Client: The target is an RNA polymerase sigma-70 domain-containing protein from Lachnoclostridium sp. An138. Its site mixes greasy helical surfaces with acidic side chains, so how does a binder cover the one while accommodating the other?

The target sequence is MDIKMESFEKEELKDVLIIKNDSKEVADDTYFQEVVLEYINNKMDNIEKSIIKYRYGLCGQKMTQREVSNVLGVPCSYIDRVEKRALIKMQNYFDNKVGGI

The starting design, an 84-residue minibinder, is EEEEEEEEDEAELEAELAALLGSGITDRAIFFRRARKIEKRAMRKLARRAKGMSRKQIRRMRARIRRAIFKARVIFILSLQANQ

The two are predicted to dock like this:
Amino acid sequence: MDIKMESFEKEELKDVLIIKNDSKEVADDTYFQEVVLEYINNKMDNIEKSIIKYRYGLCGQKMTQREVSNVLGVPCSYIDRVEKRALIKMQNYFDNKVGGI
Amino acid sequence: EEEEEEEEDEAELEAELAALLGSGITDRAIFFRRARKIEKRAMRKLARRAKGMSRKQIRRMRARIRRAIFKARVIFILSLQANQ
């Protein structure tokens, strides 16, 4: 009886932890895509949007940071920083939307 | 010491996510499920190590894990748009 009770409690705790973390993200999968695309289309500044579009193939084939650097006339390090900053801004935007709900 | 372990764990997580992104998966449900499994594994590893960590360290490591998963999901979404 005690072994059954302990085993059941461990499995129940595991399920609760998984459900809380995974079900929030799973339930938001479609919402995640909608918010991310809304941000890219409507909130991203023009230089961020251009870099993202070139890097991920939205204007054709994917371009490396070096290829985008050559096209835009900016250093690869600038492109790397802009990509990282854009992701941080997106995460903040998403978190504000989730917290608002 | 503990800072070095945090850096090793973060590097390992980033490598798993890079491999997932390079796997050729194009189905959102499959990719997001795989990313959730990676996140769950990373959170379980953190939980096992939490005994020796302060609350501040635990909070920081959870935030790093969540940020890495968020980034991978964004990159995947962008690659989906490129394939259309």

Consultant: We can take it one mutation at a time, comparing each variant with the best design so far, the parent. Every structure and binding outcome here is computed, not measured.

Client: The first trial is R73A. The binder's R73, in helix 3, forms a salt bridge with target D29 and rests against target F32. Is the variant predicted to bind better or worse than the parent?

Consultant: Worse, by prediction. Alanine still touches target F32, but the salt bridge is gone, and losing that charge pairing probably contributes.

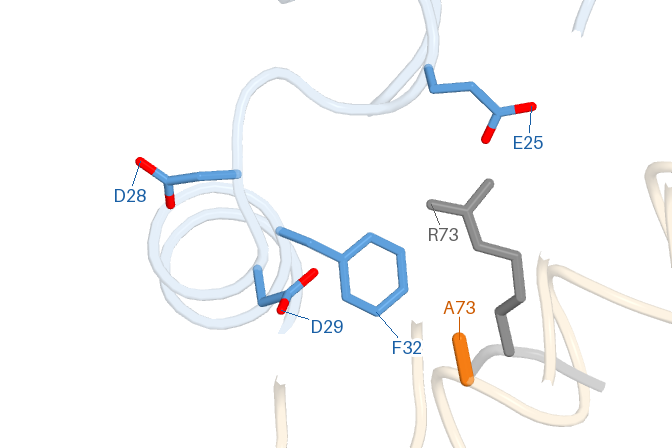
R73A beside target E25, D28, D29 and F32, with the old side chain gray, the new one orange and target residues blue. Here and below, any dashes link polar atoms that lie close in one sampled model; only those that persist from model to model count as bonds in the text.

Client: The binder's R28, in helix 2, lies against target D29 and hydrogen-bonds to T30 and Q33. If I introduce R28A, does predicted binding go down?

Consultant: Yes, predicted binding drops. Alanine only grazes target Q33, and a methyl group cannot replace either hydrogen bond.

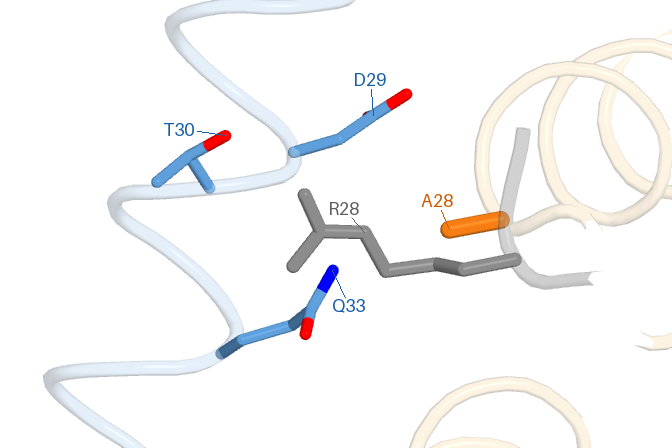
R28A with target D29, T30 and Q33.

Client: The binder's I77, in helix 3, sits against target F32, Q33 and L37. With I77A, should we expect improvement?

Consultant: No, expect a decline. Alanine keeps target F32 and Q33 but misses L37, and binder R28 and R36 each lose a polar contact. Isoleucine's bulk may help seat both helices.

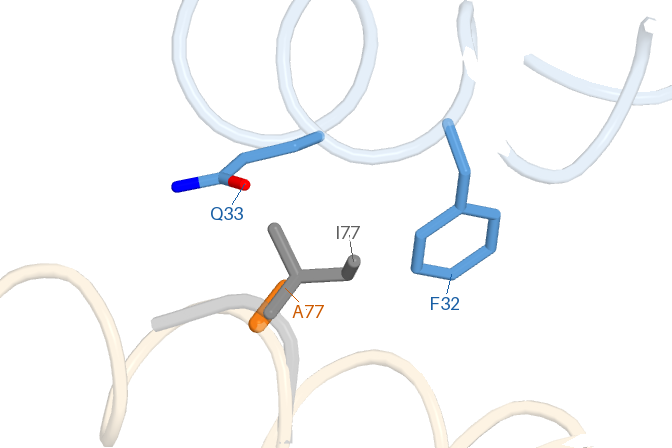
I77A with target F32 and Q33, the old binder overlaid on the new pose.

Client: The binder's K40, in helix 2, has no lasting contact with the target. Would K40R be expected to bind less well?

Consultant: No, better binding is predicted, and K40R becomes the parent. The binder shifts position, but arginine finds no stable partner either, so the contacts leave the gain unexplained.

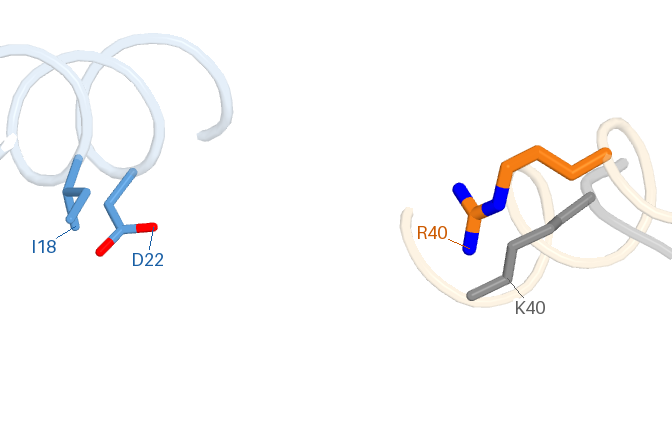
K40R with target I18 and D22.

Client: The binder's V74, in helix 3, touches target F32, V36 and M90. Does V74T lose predicted affinity?

Consultant: No, predicted affinity is preserved, and the parent stays. Threonine touches target L87 and M90. Its valine-like shape may be why the hydroxyl is tolerated.

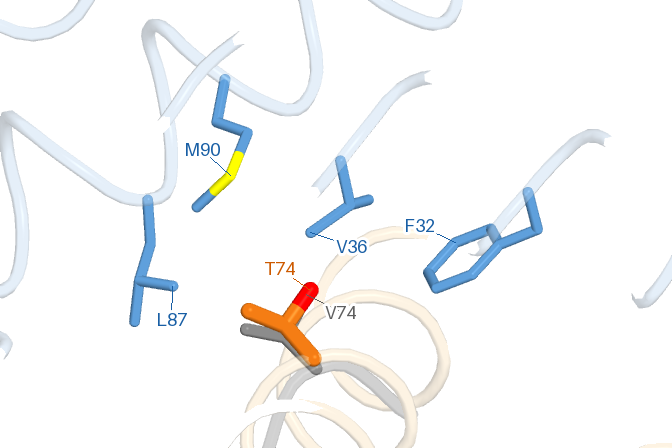
V74T with target F32, V36, L87 and M90.

Client: The binder's S79, in helix 3, hydrogen-bonds to target K62. Would S79G be expected to bind better or worse?

Consultant: The prediction is worse. Glycine merely brushes target Y56, and the pose moves. The missing hydrogen bond could be responsible, as could glycine's tendency to loosen helices.

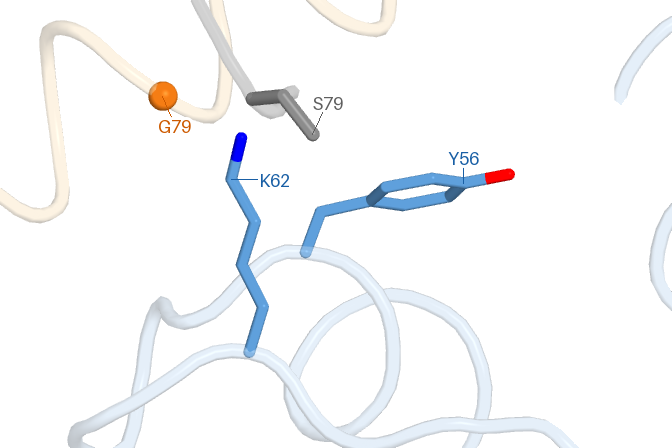
S79G with target Y56 and K62.

Client: The binder's R33, in helix 2, has no consistent target partner. If I introduce R33Y, does modelled binding fall?

Consultant: No, it holds steady in the predictions, so the parent stays. In a shifted pose, tyrosine meets target E12, D15, V16 and I19, hydrogen-bonding to D15. Salt bridges appear elsewhere, while binder V74 leaves target F32. Added contacts need not bring a net gain.

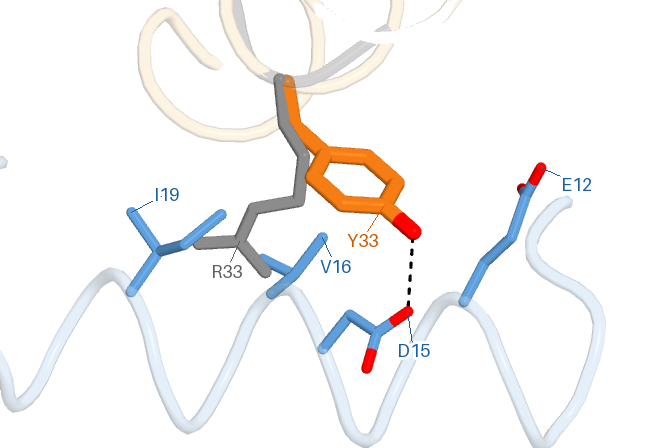
R33Y with target E12, D15, V16 and I19, the old binder overlaid on the new pose.

Client: In this parent, binder R28 lies against target D29 and T30 and hydrogen-bonds to T30 and Q33. Should we expect R28N to improve things?

Consultant: No, expect a large decline. Asparagine keeps only the bond to target Q33, and the binder repositions. Polarity alone seems insufficient without arginine's reach or charge.

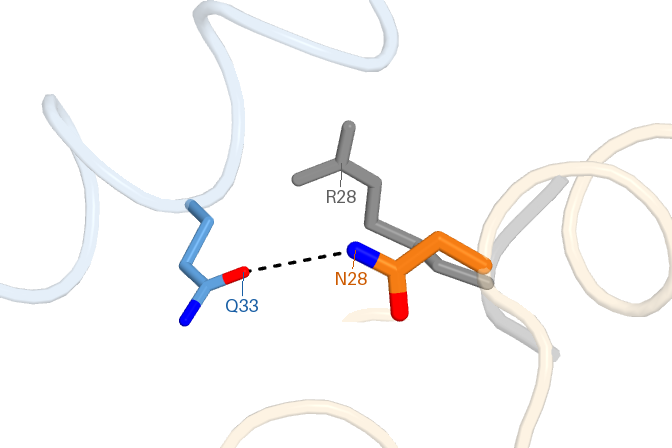
R28N with target Q33, the old binder overlaid on the new pose.

Client: The binder's L78, in helix 3, nestles against target I40, I52 and Y56. Is weaker binding expected from L78R?

Consultant: Yes, far weaker binding is predicted. No reliable placement emerges, so there are no new contacts to read. Burying a charge among those hydrophobic residues is probably too costly.

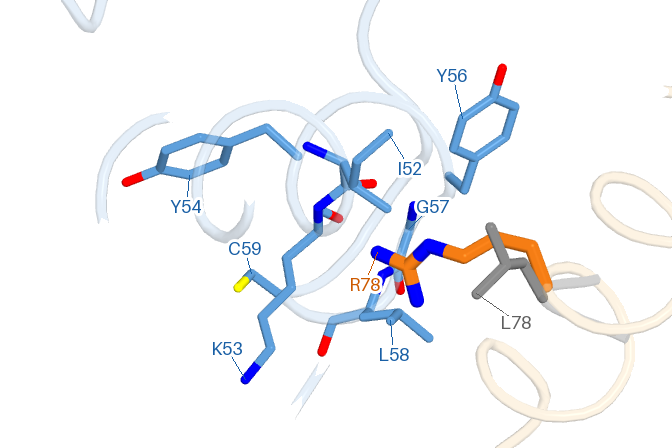
L78R overlaid on the parent's pose, with target residues including I52, Y56 and L58.

Client: The binder's F70, in helix 3, is surrounded by target F32, L87, M90, Q91 and F94. Does F70G lose computed affinity?

Consultant: Yes, much of the predicted affinity is lost, and the pose becomes uncertain. Removing the ring presumably empties a largely hydrophobic pocket.

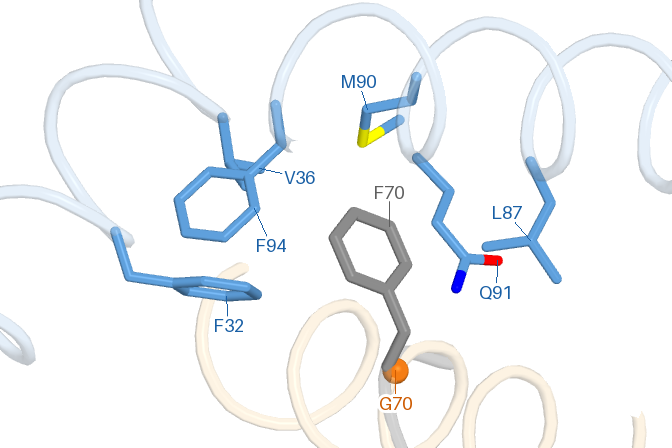
F70G overlaid on the parent's pose, with target F32, V36, L87, M90, Q91 and F94.

Client: The binder's R66, in helix 3, forms a salt bridge with target D95. Is R66T predicted to bind better or worse?

Consultant: Neither; it is predicted to be about the same, and the parent stays. Threonine only skims target Q91. The bridge appears dispensable, perhaps because water competes for those charges.

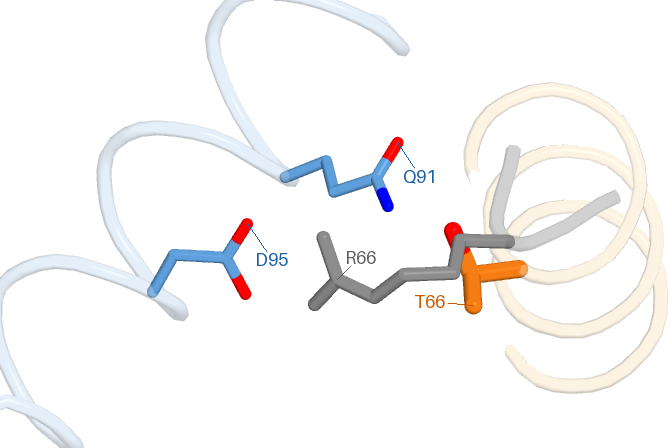
R66T with target Q91 and D95.

Client: The binder's E1, in a loop at the chain's start, makes no sustained target contact. If I introduce E1S, does computed binding go down?

Consultant: No, predicted binding goes up, and E1S joins K40R in the parent. Serine has no regular partner either. Shedding negative charge might suit an acidic site, but the contacts offer no explanation.

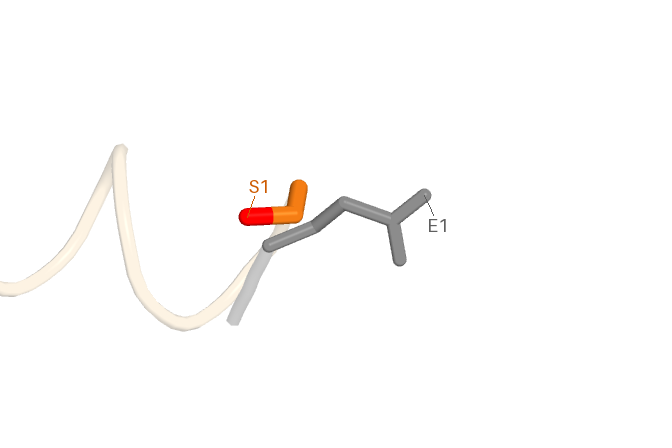
E1S, the old binder overlaid on the new pose, with no target residue near enough to draw.

Client: The binder's R67, in helix 3, now just brushes target Q91. With R67H, should we expect improvement?

Consultant: Yes, improvement is expected, and R67H is carried forward. Histidine settles against target L87, I88 and Q91 and hydrogen-bonds to Q91, although binder L78 loses target I52. A compact ring with polar nitrogens plausibly suits this partly greasy, partly polar patch.

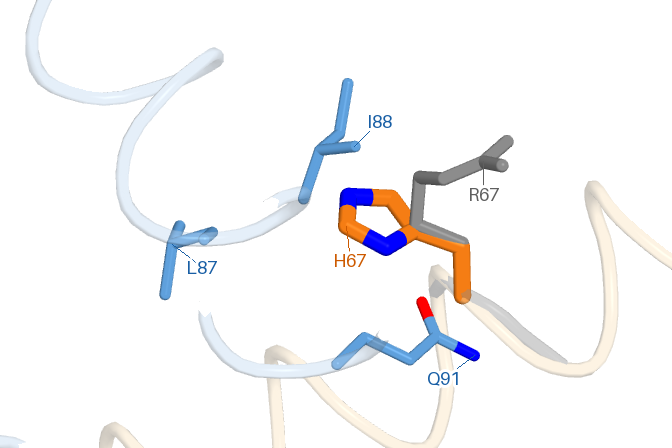
R67H with target L87, I88 and Q91, the old binder overlaid on the new pose.

Client: Binder F70 now contacts target F32, V36, M90, Q91 and F94. Is F70Y predicted to bind less well?

Consultant: Yes, weaker binding is expected. Tyrosine gains a hydrogen bond to the backbone of target M90 but loses V36. That bond may not repay the cost of accommodating a hydroxyl.

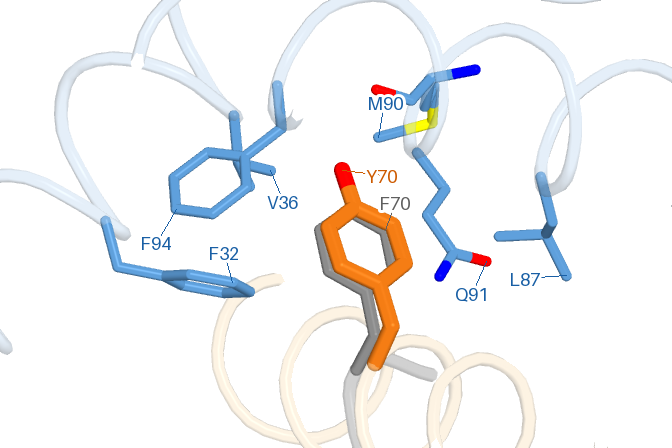
F70Y with target F32, V36, L87, M90, Q91 and F94.

Client: With phenylalanine in that same pocket as the reference, does F70M lose modelled affinity?

Consultant: Yes, predicted affinity falls sharply, with no dependable pose. Methionine is hydrophobic but flexible. Together with glycine and tyrosine, it suggests that the pocket prefers a flat aromatic ring without a polar tip.

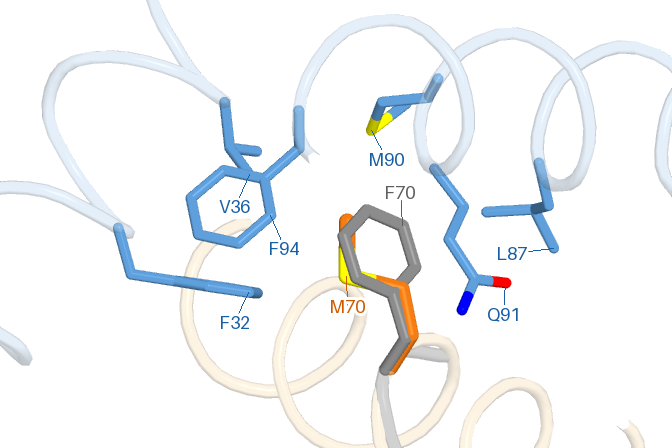
F70M overlaid on the parent's pose, with target F32, V36, L87, M90, Q91 and F94.

Client: Binder R28 still touches target D29 and T30 and bonds to T30 and Q33. Would R28N be expected to bind better or worse than the present parent?

Consultant: Worse by prediction, though less drastically than before. Again only the bond to target Q33 survives, and binder F32 parts from target F32. Asparagine seems too short to span arginine's partners.

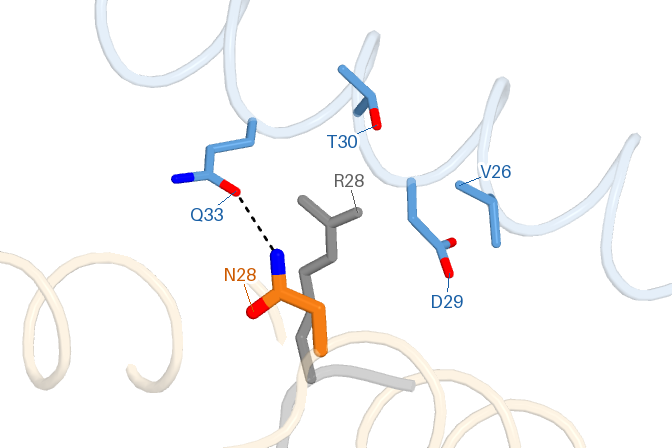
R28N with target V26, D29, T30 and Q33.

Client: The binder's A82, in helix 3, rests on target G57. If I introduce A82G, does predicted binding drop?

Consultant: No, modelled binding holds steady, and the parent stays. Glycine lightly touches target G57 and L58. Binder R33 loses a salt bridge to target E25, and H67 its packing on target Q91, yet neither these nor the methyl seem essential.

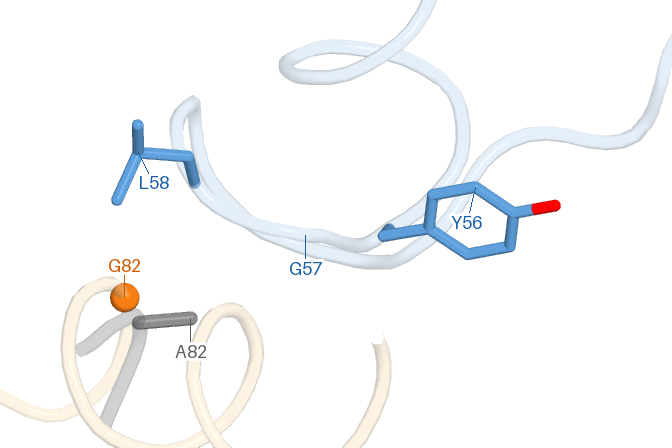
A82G with target Y56, G57 and L58.

Client: Binder L78 currently lies against target I40 and Y56. Should we expect L78M to improve the binder?

Consultant: No, expect no meaningful change, so leucine stays. Methionine keeps both contacts and adds target I52 and L58, while binder H67 stops packing against target Q91. Given the arginine result, this patch seems to accept different shapes provided they are nonpolar.

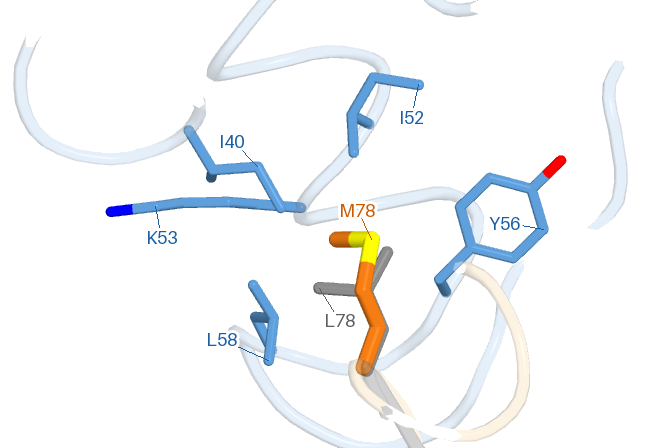
L78M with target I40, I52, K53, Y56 and L58.

Client: The binder's K37, in helix 2, scarcely reaches target D15. Would K37Y be expected to bind less well?

Consultant: No, comparable binding is predicted, and lysine stays. Tyrosine finds no lasting partner, and binder H67 again loses its packing on target Q91. Position 37 probably contributes little directly.

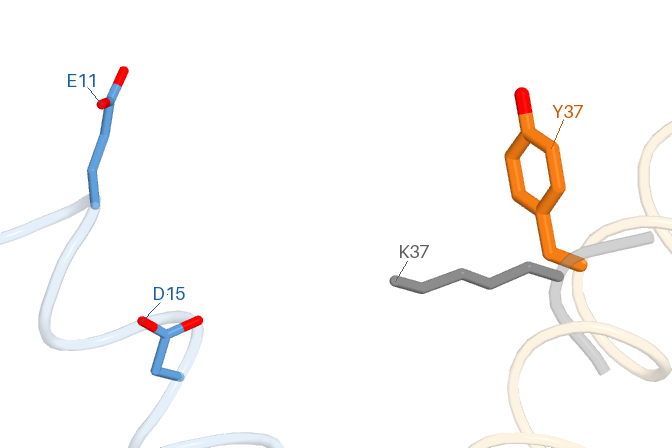
K37Y with target E11 and D15.

Client: Which design comes out best overall?

Consultant: The one carrying E1S, K40R and R67H. It is predicted to bind far better than the start, with a confidently modelled interface.

Its sequence is SEEEEEEEDEAELEAELAALLGSGITDRAIFFRRARKIERRAMRKLARRAKGMSRKQIRRMRARIRHAIFKARVIFILSLQANQ

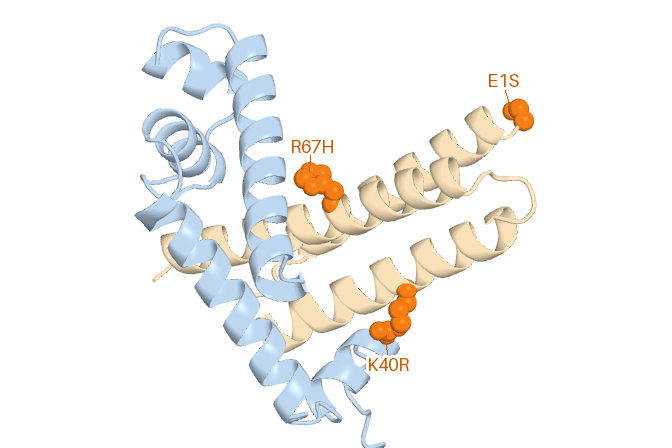
The final complex, with the target pale blue, the binder pale orange and side chains differing from the start as orange spheres.

Client: So what does this target want from a binder?

Consultant: The predictions favor a hydrophobic face on binder helix 3. That means phenylalanine at 70 for the pocket around target F32, M90 and F94, isoleucine's bulk at 77 beside target L37, and leucine or methionine at 78 against target I40 and Y56. Position 74 accepts valine or threonine.

Around that face, they favor arginine at binder 28, reaching target T30 and Q33, and histidine at 67, meeting target L87, I88 and Q91. Arginine at 73 and serine at 79 are worth keeping, although their earlier polar contacts are absent from the final model. Serine at 1 and arginine at 40 help for reasons that remain unclear, while 33, 37, 66 and 82 tolerate the substitutions tried.

The predictions argue against putting a charge at binder 78, shortening 28, 73 or 77, placing glycine at 79, and removing or hydroxylating the ring at 70.